# Mutating a nanobody against the S4 domain-containing protein YaaA

The target, YaaA: MKEVKISTEYIKLDQFLKWVGVCDTGVDAKHFILDGNVKVNGELELRRGRKLYPEDKVEAGGTQFLVK

The starting nanobody: QVQLQESGGGLVQPGGSLRLSCAASGFTLSDYNMSWVRQAPGEGREWVSYIRRRDGSTYYADSVKGRFTIARDNVKNTLYLLMDSLKSDDTAVYYCARDKDPDSPVILVELFDVWGQGTQVTVSS

Backbone model:
């Protein structure tokens, strides 16, 4: 599990995937999410705008991330 | 021509204090989010502390919270790490680093584009 510290209150899922390098752009992240490739806290997430807070877990691109 | 140069490392007893300095040249330090990162012998790089350019908000790894303070002096274009209550586990080379994107919402060492040469901190047990 890779820990990713954020310097904001939260980060939207599509921006998260862009910044951690799973996706190249926000548009690519939108499609990646809508295609069913992302789980948040163990459940399928289809919303690109899902707010991720510290302690949320994201599974994407073969990697599990912990937001801190 | 963009450079970071750390100084202020040394040998210190447990419980002691040190102030590290990081002089920036070729860019304005306050235009970027800045970080301290350390590497102990045989270990990977460990993020230590981070300061945001916009509001000066500071962030710390759990291992150093309450003991370390990041600060910047925009007149001297210098970043500081004030280290108190030092422990043997703090022994490492300490690096100053610049986060490439000034608007980054994440603290990821992989995204830092300018690094200093490092300064050794040794806490004798």
């Amino acid at each position: 599990m890779k820990e990713v510290k954020i310097s904001t209150e939260y980060i939207k899922l599509d921006q998260f995937l862009k910044w951690v390098g799973v996706c190249d752009t926000g548009v690519d992240a939108k499609h990646f999410i809508l295609d069913g490739n992302v789980k948040v806290n163990g459940e399928l997430e289809l919303r690109r705008g899902r707010k991720l807070y510290p302690e949320d877990k994201v599974e994407a691109g073969g990697t599990q991330f912990l937001v801190k | 021509q963009v450079q970071l140069q750390e100084s202020g490392g040394g040998l210190v007893q447990p419980g002691g204090s040190l102030r590290l300095s990081c002089a920036a040249s070729g860019f304005t330090l306050s235009d970027y989010n800045m970080s301290w990162v350390r590497q102990a012998p045989g270990e990977g790089r460990e993020w230590v502390s981070y300061i945001r350019r916009r509001d000066g908000s500071t962030y710390y790894a759990d291992s150093v919270k309450g003991r370390f303070t990041i600060a910047r002096d925009n007149v001297k274009n210098t970043l500081y790490l004030l280290m108190d209550s030092l422990k043997s586990d703090d022994t490492a080379v300490y690096y100053c680093a610049r986060d490439k994107d000034p608007d980054s919402p994440v603290i990821l060492v992989e995204l830092f584009d300018v690094w200093g040469q490092g300064t050794q901190v040794t806490v004798s047990s």

The site on the target combines strand residues K2 to I6 and F65, loop residues S7 and I11, and helix residues W19 and V20. The nanobody meets it mainly through CDR3. Binder I107 forms a backbone-to-backbone hydrogen bond with target K5, binder D101, S104, P105 and V106 gather around target W19, and binder L108 lies against target V4 and V20. Binder E110 forms a salt bridge with target K2, while R52 and Y59 in CDR2 reach target S7.

All structures and binding outcomes here are computed predictions, and none comes from an experiment. Each round mutates the current lead, the best nanobody so far. Residues are numbered sequentially along each chain, with no antibody numbering scheme.

## Round 1: V106I

With V106I in CDR3, the nanobody is predicted to bind more weakly than the starting design. The valine rests against target V4 and W19, whereas the mutant cannot be placed with confidence. Isoleucine adds just one carbon, so space may be tight in this version of the loop. The valine stays.

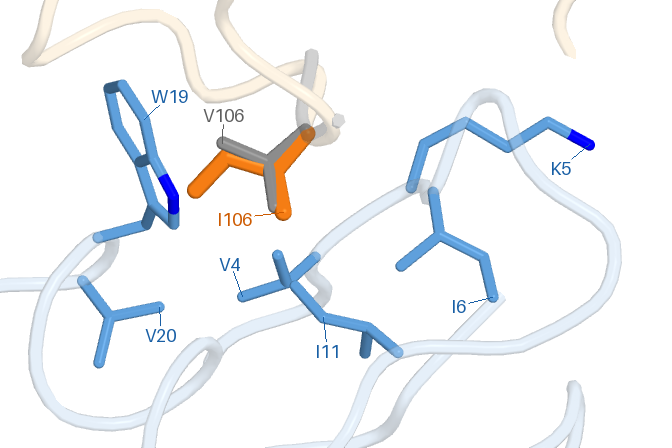
V106I near target V4, I11 and W19, with the old side chain in gray, the new one in orange and target residues in blue. Here and below, any dashes link polar atoms that lie close in one sampled model; the description keeps to bonds found in a majority of the models.

## Round 2: D101F and L108W

The CDR3 pair D101F and L108W comes out about level in the prediction, leaving the lead unchanged. Both rings keep their predecessors' partners: target W19 for position 101, and target V4 and V20 for 108. However, binder R52 lets go of target S7, and the salt bridge to target K2 disappears. These losses may cancel any benefit from the larger side chains.

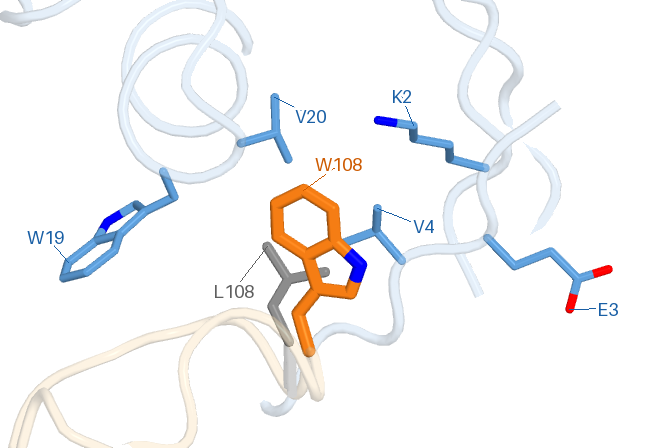
L108W beside target K2, V4 and V20.

## Round 3: D103F and I107E

Combining D103F and I107E in CDR3 weakens predicted binding. In the lead, D103 only grazes target W19, while I107 lies along target K5 and S7. A glutamate might seem a natural partner for that lysine, but no reliable pose emerges. Nonpolar contact may matter more here than charge, although either mutation could be responsible.

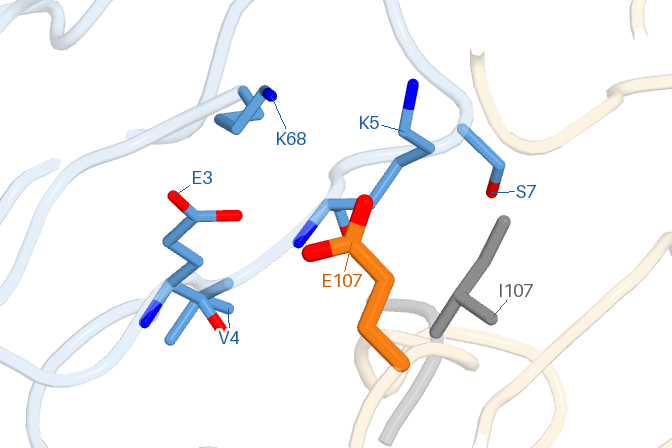
I107E overlaid on the lead's pose, near target V4, K5 and S7.

## Round 4: V106W and I107D

A variant carrying V106W and I107D comes out behind in the prediction. The original residues cover target V4, K5, S7 and W19, and where their replacements sit is uncertain. Tryptophan may crowd the site, and aspartate may be costly to bury.

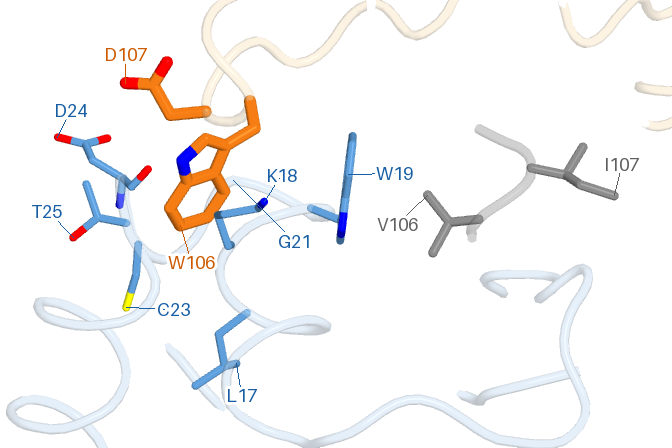
V106W and I107D superimposed on the lead's pose, with target K18, W19 and D24.

## Round 5: R52N and L108E

Together, R52N and L108E are predicted to bind more weakly, so the starting design remains the lead. Binder R52 hydrogen-bonds to the backbone of target S7, and binder L108 touches target V4 and V20. The mutant has no dependable pose, but asparagine may be too short for that bond, and a charge probably suits the two valines poorly.

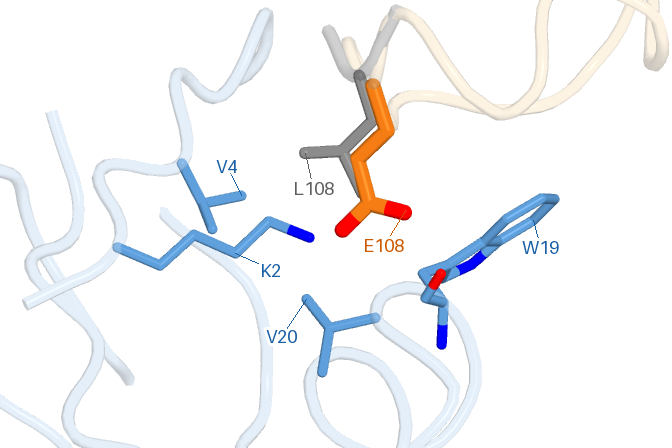
L108E laid onto the lead's pose, beside target V4 and V20.

## Round 6: L108F

L108F is predicted to bind more tightly and becomes the current lead. Phenylalanine keeps the contacts with target V4 and V20 and also reaches target K2 and F65. Nearby, binder E110 settles against target K2, and binder L111 against target V20.

Binder R52 loses touch with target S7, and binder Y59 gives up its hydrogen bond there. A flat ring seems to fill this largely nonpolar patch well enough to outweigh those losses.

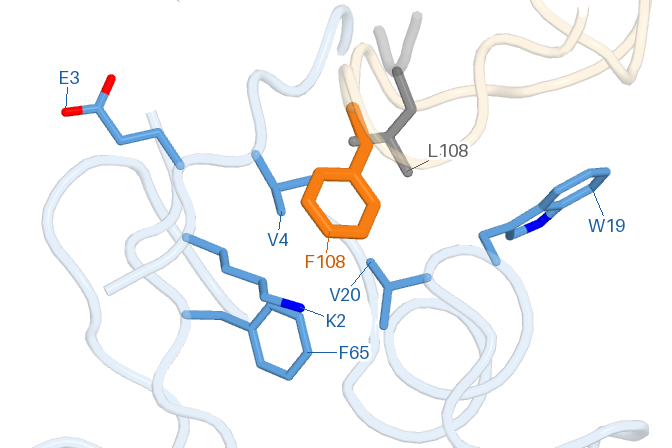
L108F among target K2, V4, V20 and F65.

## Round 7: Y59L and I107Y

Y59L with I107Y falls far behind the new lead in the prediction. In that lead, Y59 touches target S7 and I107 lies against target K5. The variant cannot be positioned reliably. Leucine may lack the reach needed at 59, or tyrosine may be too bulky at 107.

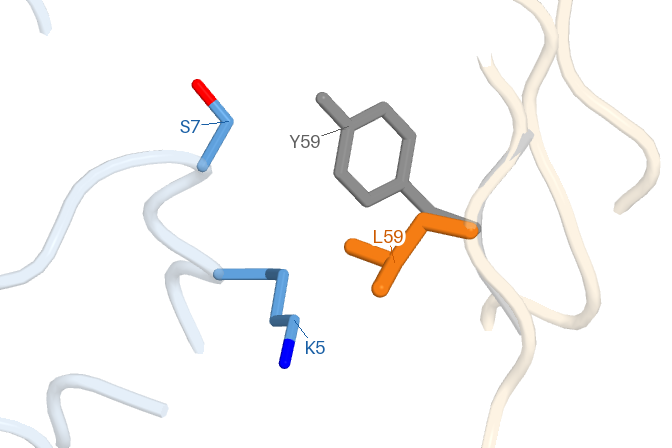
Y59L overlaid on the lead's pose, with target K5 and S7.

## Round 8: Y59P and I107E

Predicted binding is much weaker with Y59P and I107E. The same contacts with target S7 and K5 are at stake, and their fate is unresolved. Proline could distort the binder strand around 59. Glutamate at 107 has now appeared in two setbacks, though never alone.

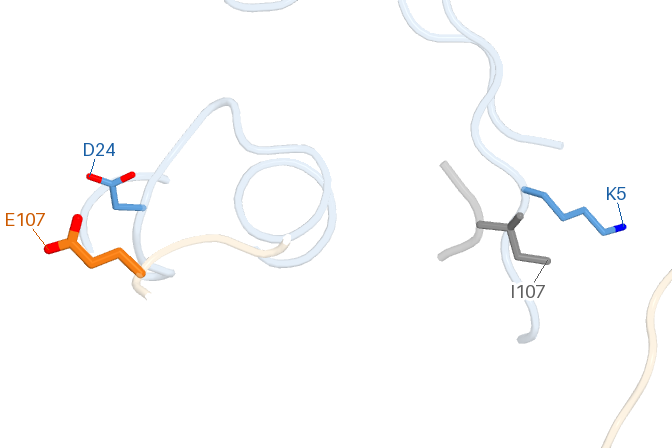
I107E superimposed on the lead's pose, with target K5 and D24.

## Round 9: Y59T and I107Q

The pairing of Y59T and I107Q is predicted to bind far more weakly. No convincing pose shows how these neutral, polar residues would meet target S7 and K5. Three different pairs now suggest that Y59, I107 or both supply a particular fit, without revealing which matters more. Both are retained.

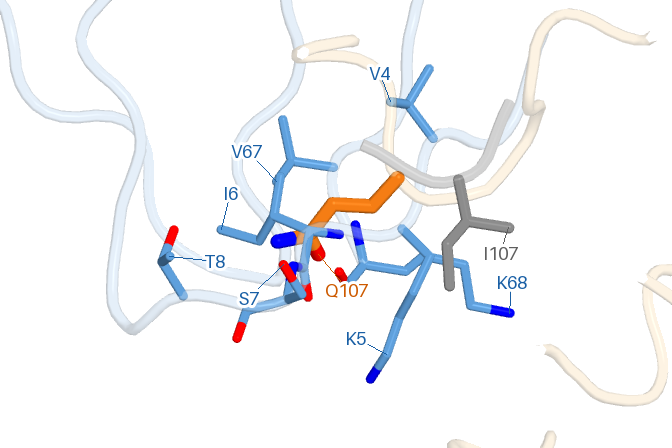
I107Q laid onto the lead's pose, near target K5, I6 and S7.

## Round 10: D101Y and L111S

D101Y and L111S, both in CDR3, come out far ahead in the prediction and are carried forward. Tyrosine touches target W19 as aspartate did, but its ring plausibly makes a better neighbor for tryptophan than a carboxylate does.

Serine at 111 gives up the leucine's contact with target V20, and binder P105 loses its hydrogen bonds to target S7. The contacts alone therefore do not explain so large a gain, and this round cannot divide the credit between the mutations.

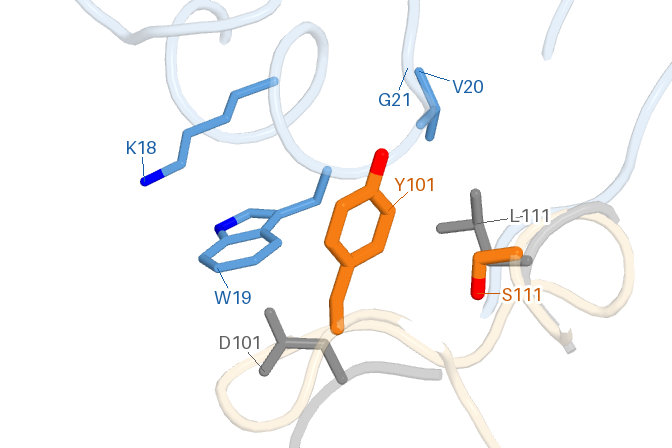
D101Y and L111S with target K18, W19 and V20.

## Round 11: Y101E

With Y101E, the new lead is predicted to bind much more weakly, so tyrosine stays. Glutamate still touches target W19, a reminder that keeping a contact says little about its quality. This single mutation supports the inference that position 101 prefers an aromatic ring to an acid.

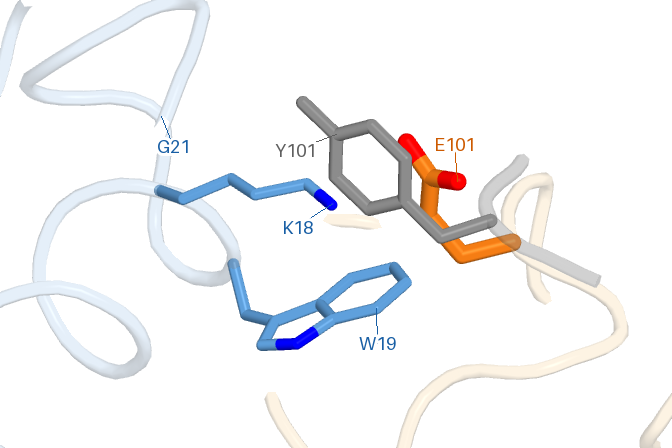
Y101E beside target K18, W19 and G21.

## Round 12: S104W

S104W puts the design far behind in the prediction. The small CDR3 serine sits against target W19, and the tryptophan version yields no trustworthy placement. There may be no room for a large ring, or the loop may depend on serine for its shape.

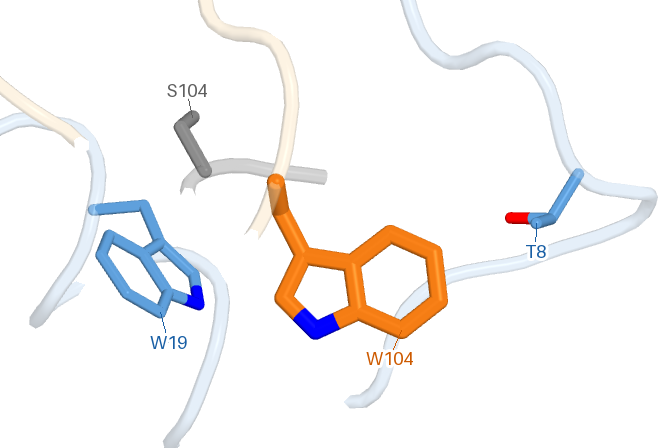
S104W overlaid on the lead's pose, with target T8 and W19.

## Round 13: V106I and F108Y

V106I combined with F108Y is predicted to bind more tightly, and both enter the current lead. Valine at 106 had been touching only target V4, and isoleucine regains target W19 as well. Tyrosine keeps the ring contacts with target K2, V4, V20 and F65 while adding a hydroxyl.

V106I alone came out behind in round 1. The intervening mutations may have made room for it, or F108Y may supply the gain.

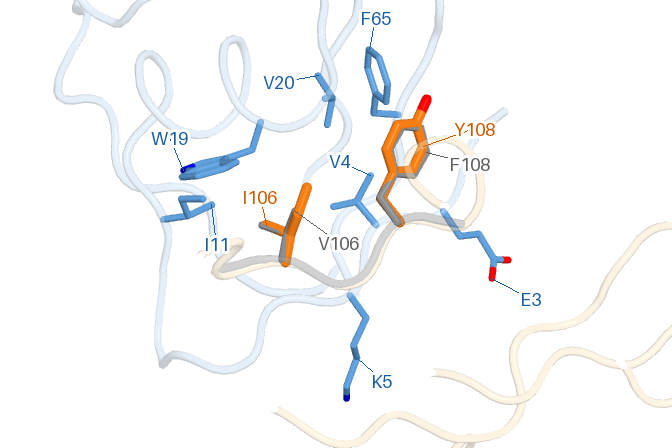
F108Y and V106I among target V4, W19, V20 and F65.

## Round 14: D103E and S104N

Introducing D103E and S104N makes predicted binding far weaker. Both changes are chemically modest, yet the complex can no longer be modelled with confidence. Since binder D103 hardly reaches target W19 while binder S104 rests on it, losing the serine is the likelier cause, though it is not isolated.

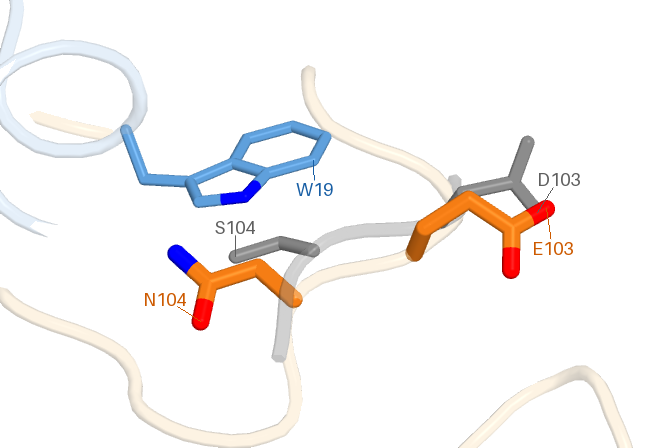
S104N and D103E superimposed on the lead's pose, near target W19.

## Round 15: S104I and Y108W

The variant with S104I and Y108W comes out far behind in the prediction. It enlarges both the residue against target W19 and the ring against target V4, V20 and F65, and its own contacts are uncertain. Tryptophan at 108 seemed tolerated in round 2, which points tentatively to position 104.

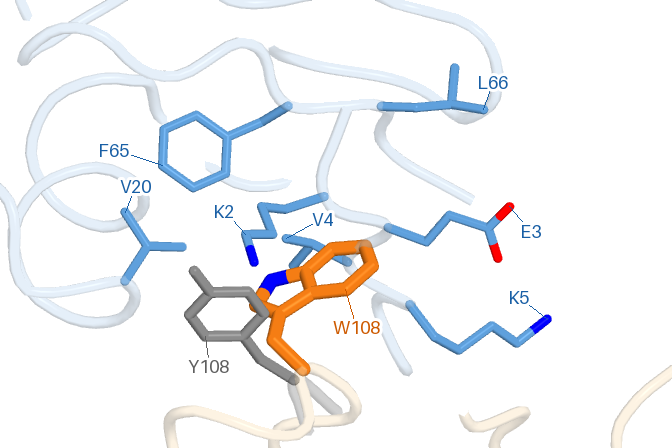
Y108W laid onto the lead's pose, with target K2, V4, V20 and F65.

## Round 16: Y108L

Y108L restores the starting residue and is predicted to bind much more weakly. Tyrosine spans target K2, V4, V20 and F65, while the leucine variant finds no settled pose. As in round 6, a single mutation favors a six-membered ring over leucine, probably because it covers more of the patch.

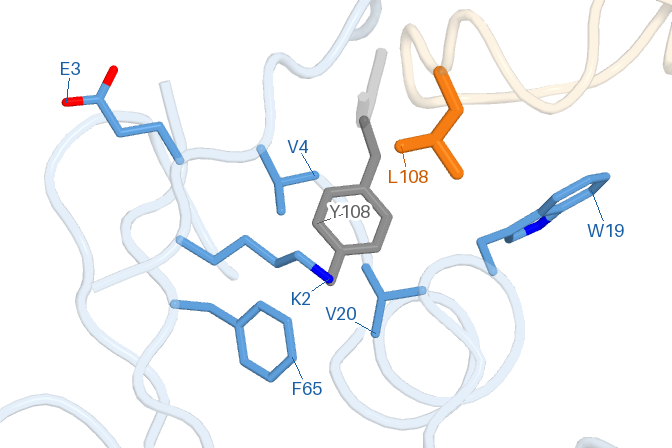
Y108L beside target K2, V4, V20 and F65.

## Round 17: I106V and Y108S

I106V plus Y108S trails the lead by a wide margin in the prediction. Both mutations shrink side chains that meet target V4, and the resulting arrangement is unclear. Serine keeps a hydroxyl but lacks the ring, whose loss could be explanation enough given round 16.

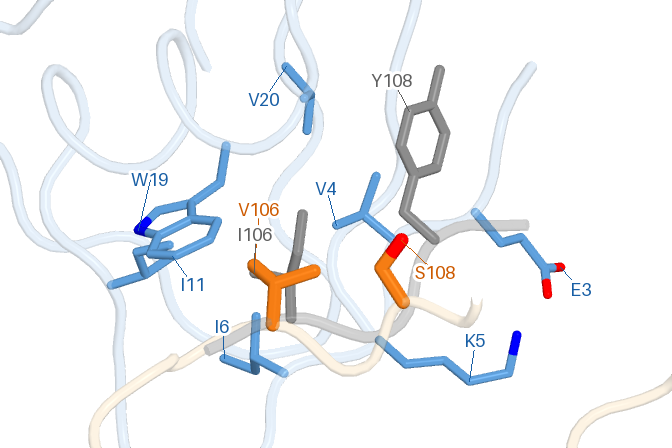
I106V and Y108S near target V4, W19 and V20.

## Round 18: S104T and I107L

With S104T and I107L, the nanobody is predicted to bind far more weakly. Threonine adds a methyl group at the contact with target W19, and leucine moves a branch at the contact with target K5. No firm pose is available, but at least one position appears sensitive to exact shape.

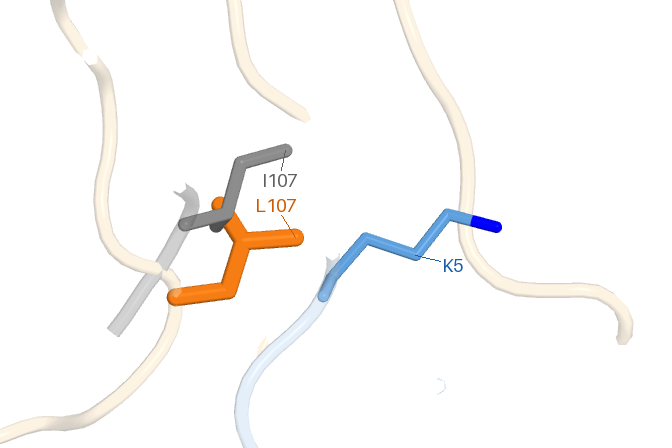
I107L overlaid on the lead's pose, next to target K5.

## Round 19: I107P

I107P comes out far behind in the prediction, and the lead stands. Isoleucine both leans on target K5 and pairs with its backbone. Proline has no amide hydrogen to donate and restricts the chain, so it could disrupt that pairing, although the mutant's structure is too uncertain to confirm this.

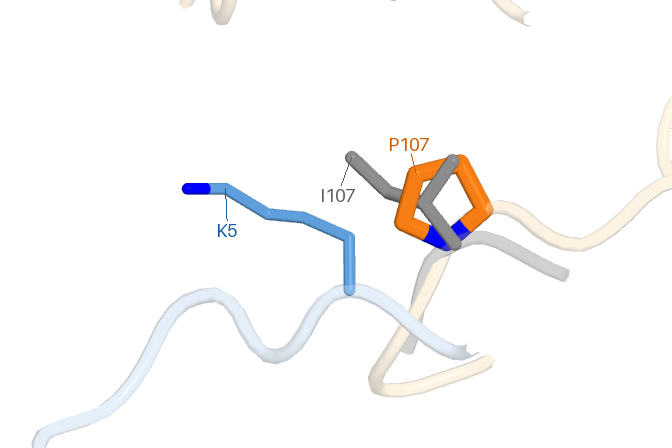
I107P superimposed on the lead's pose, next to target K5.

## The final design

The best design is the lead from round 13: QVQLQESGGGLVQPGGSLRLSCAASGFTLSDYNMSWVRQAPGEGREWVSYIRRRDGSTYYADSVKGRFTIARDNVKNTLYLLMDSLKSDDTAVYYCARDKYPDSPIIYVESFDVWGQGTQVTVSS

It carries D101Y, V106I, L108Y and L111S, all in CDR3. Its interface is modelled with confidence, and it is predicted to bind far more tightly than the starting nanobody.

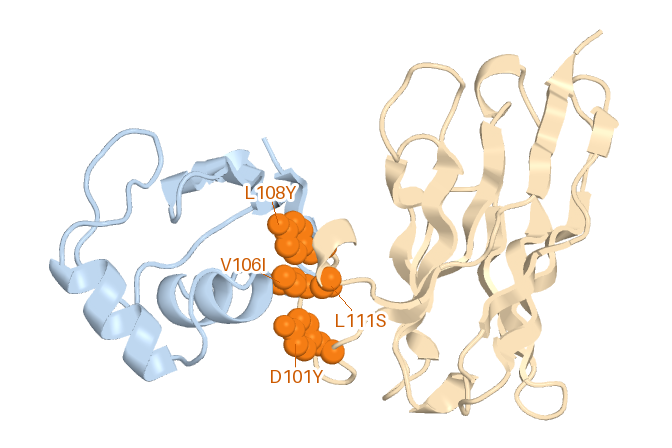
The whole final complex, with the target in pale blue, the binder in pale orange and side chains that differ from the start as orange spheres.

## What YaaA wants from a binder

The predictions favor aromatic residues at two binder positions: tyrosine at 101 against target W19, and tyrosine or phenylalanine at 108 across target K2, V4, V20 and F65. Between them, position 106 suits a branched nonpolar residue against target V4 and W19, with valine favored at the start and isoleucine present in the final loop.

They also favor keeping binder S104 beside target W19 and binder I107 paired with target K5. Every variant altering either came out behind, although only S104W and I107P were tried alone. Binder P105 on target W19, framework W47 on target K5, binder R52 and Y59 at target S7, and the salt bridge from binder E110 to target K2 complete the modelled interface. Position 111 appears to need no steady contact.

The predictions argue against acids at 101, leucine or smaller residues at 108, bulk at 104 and proline at 107. Paired mutations suggest, less firmly, avoiding acids at 107 and 108 and treating even conservative changes at 104 and 107 with caution.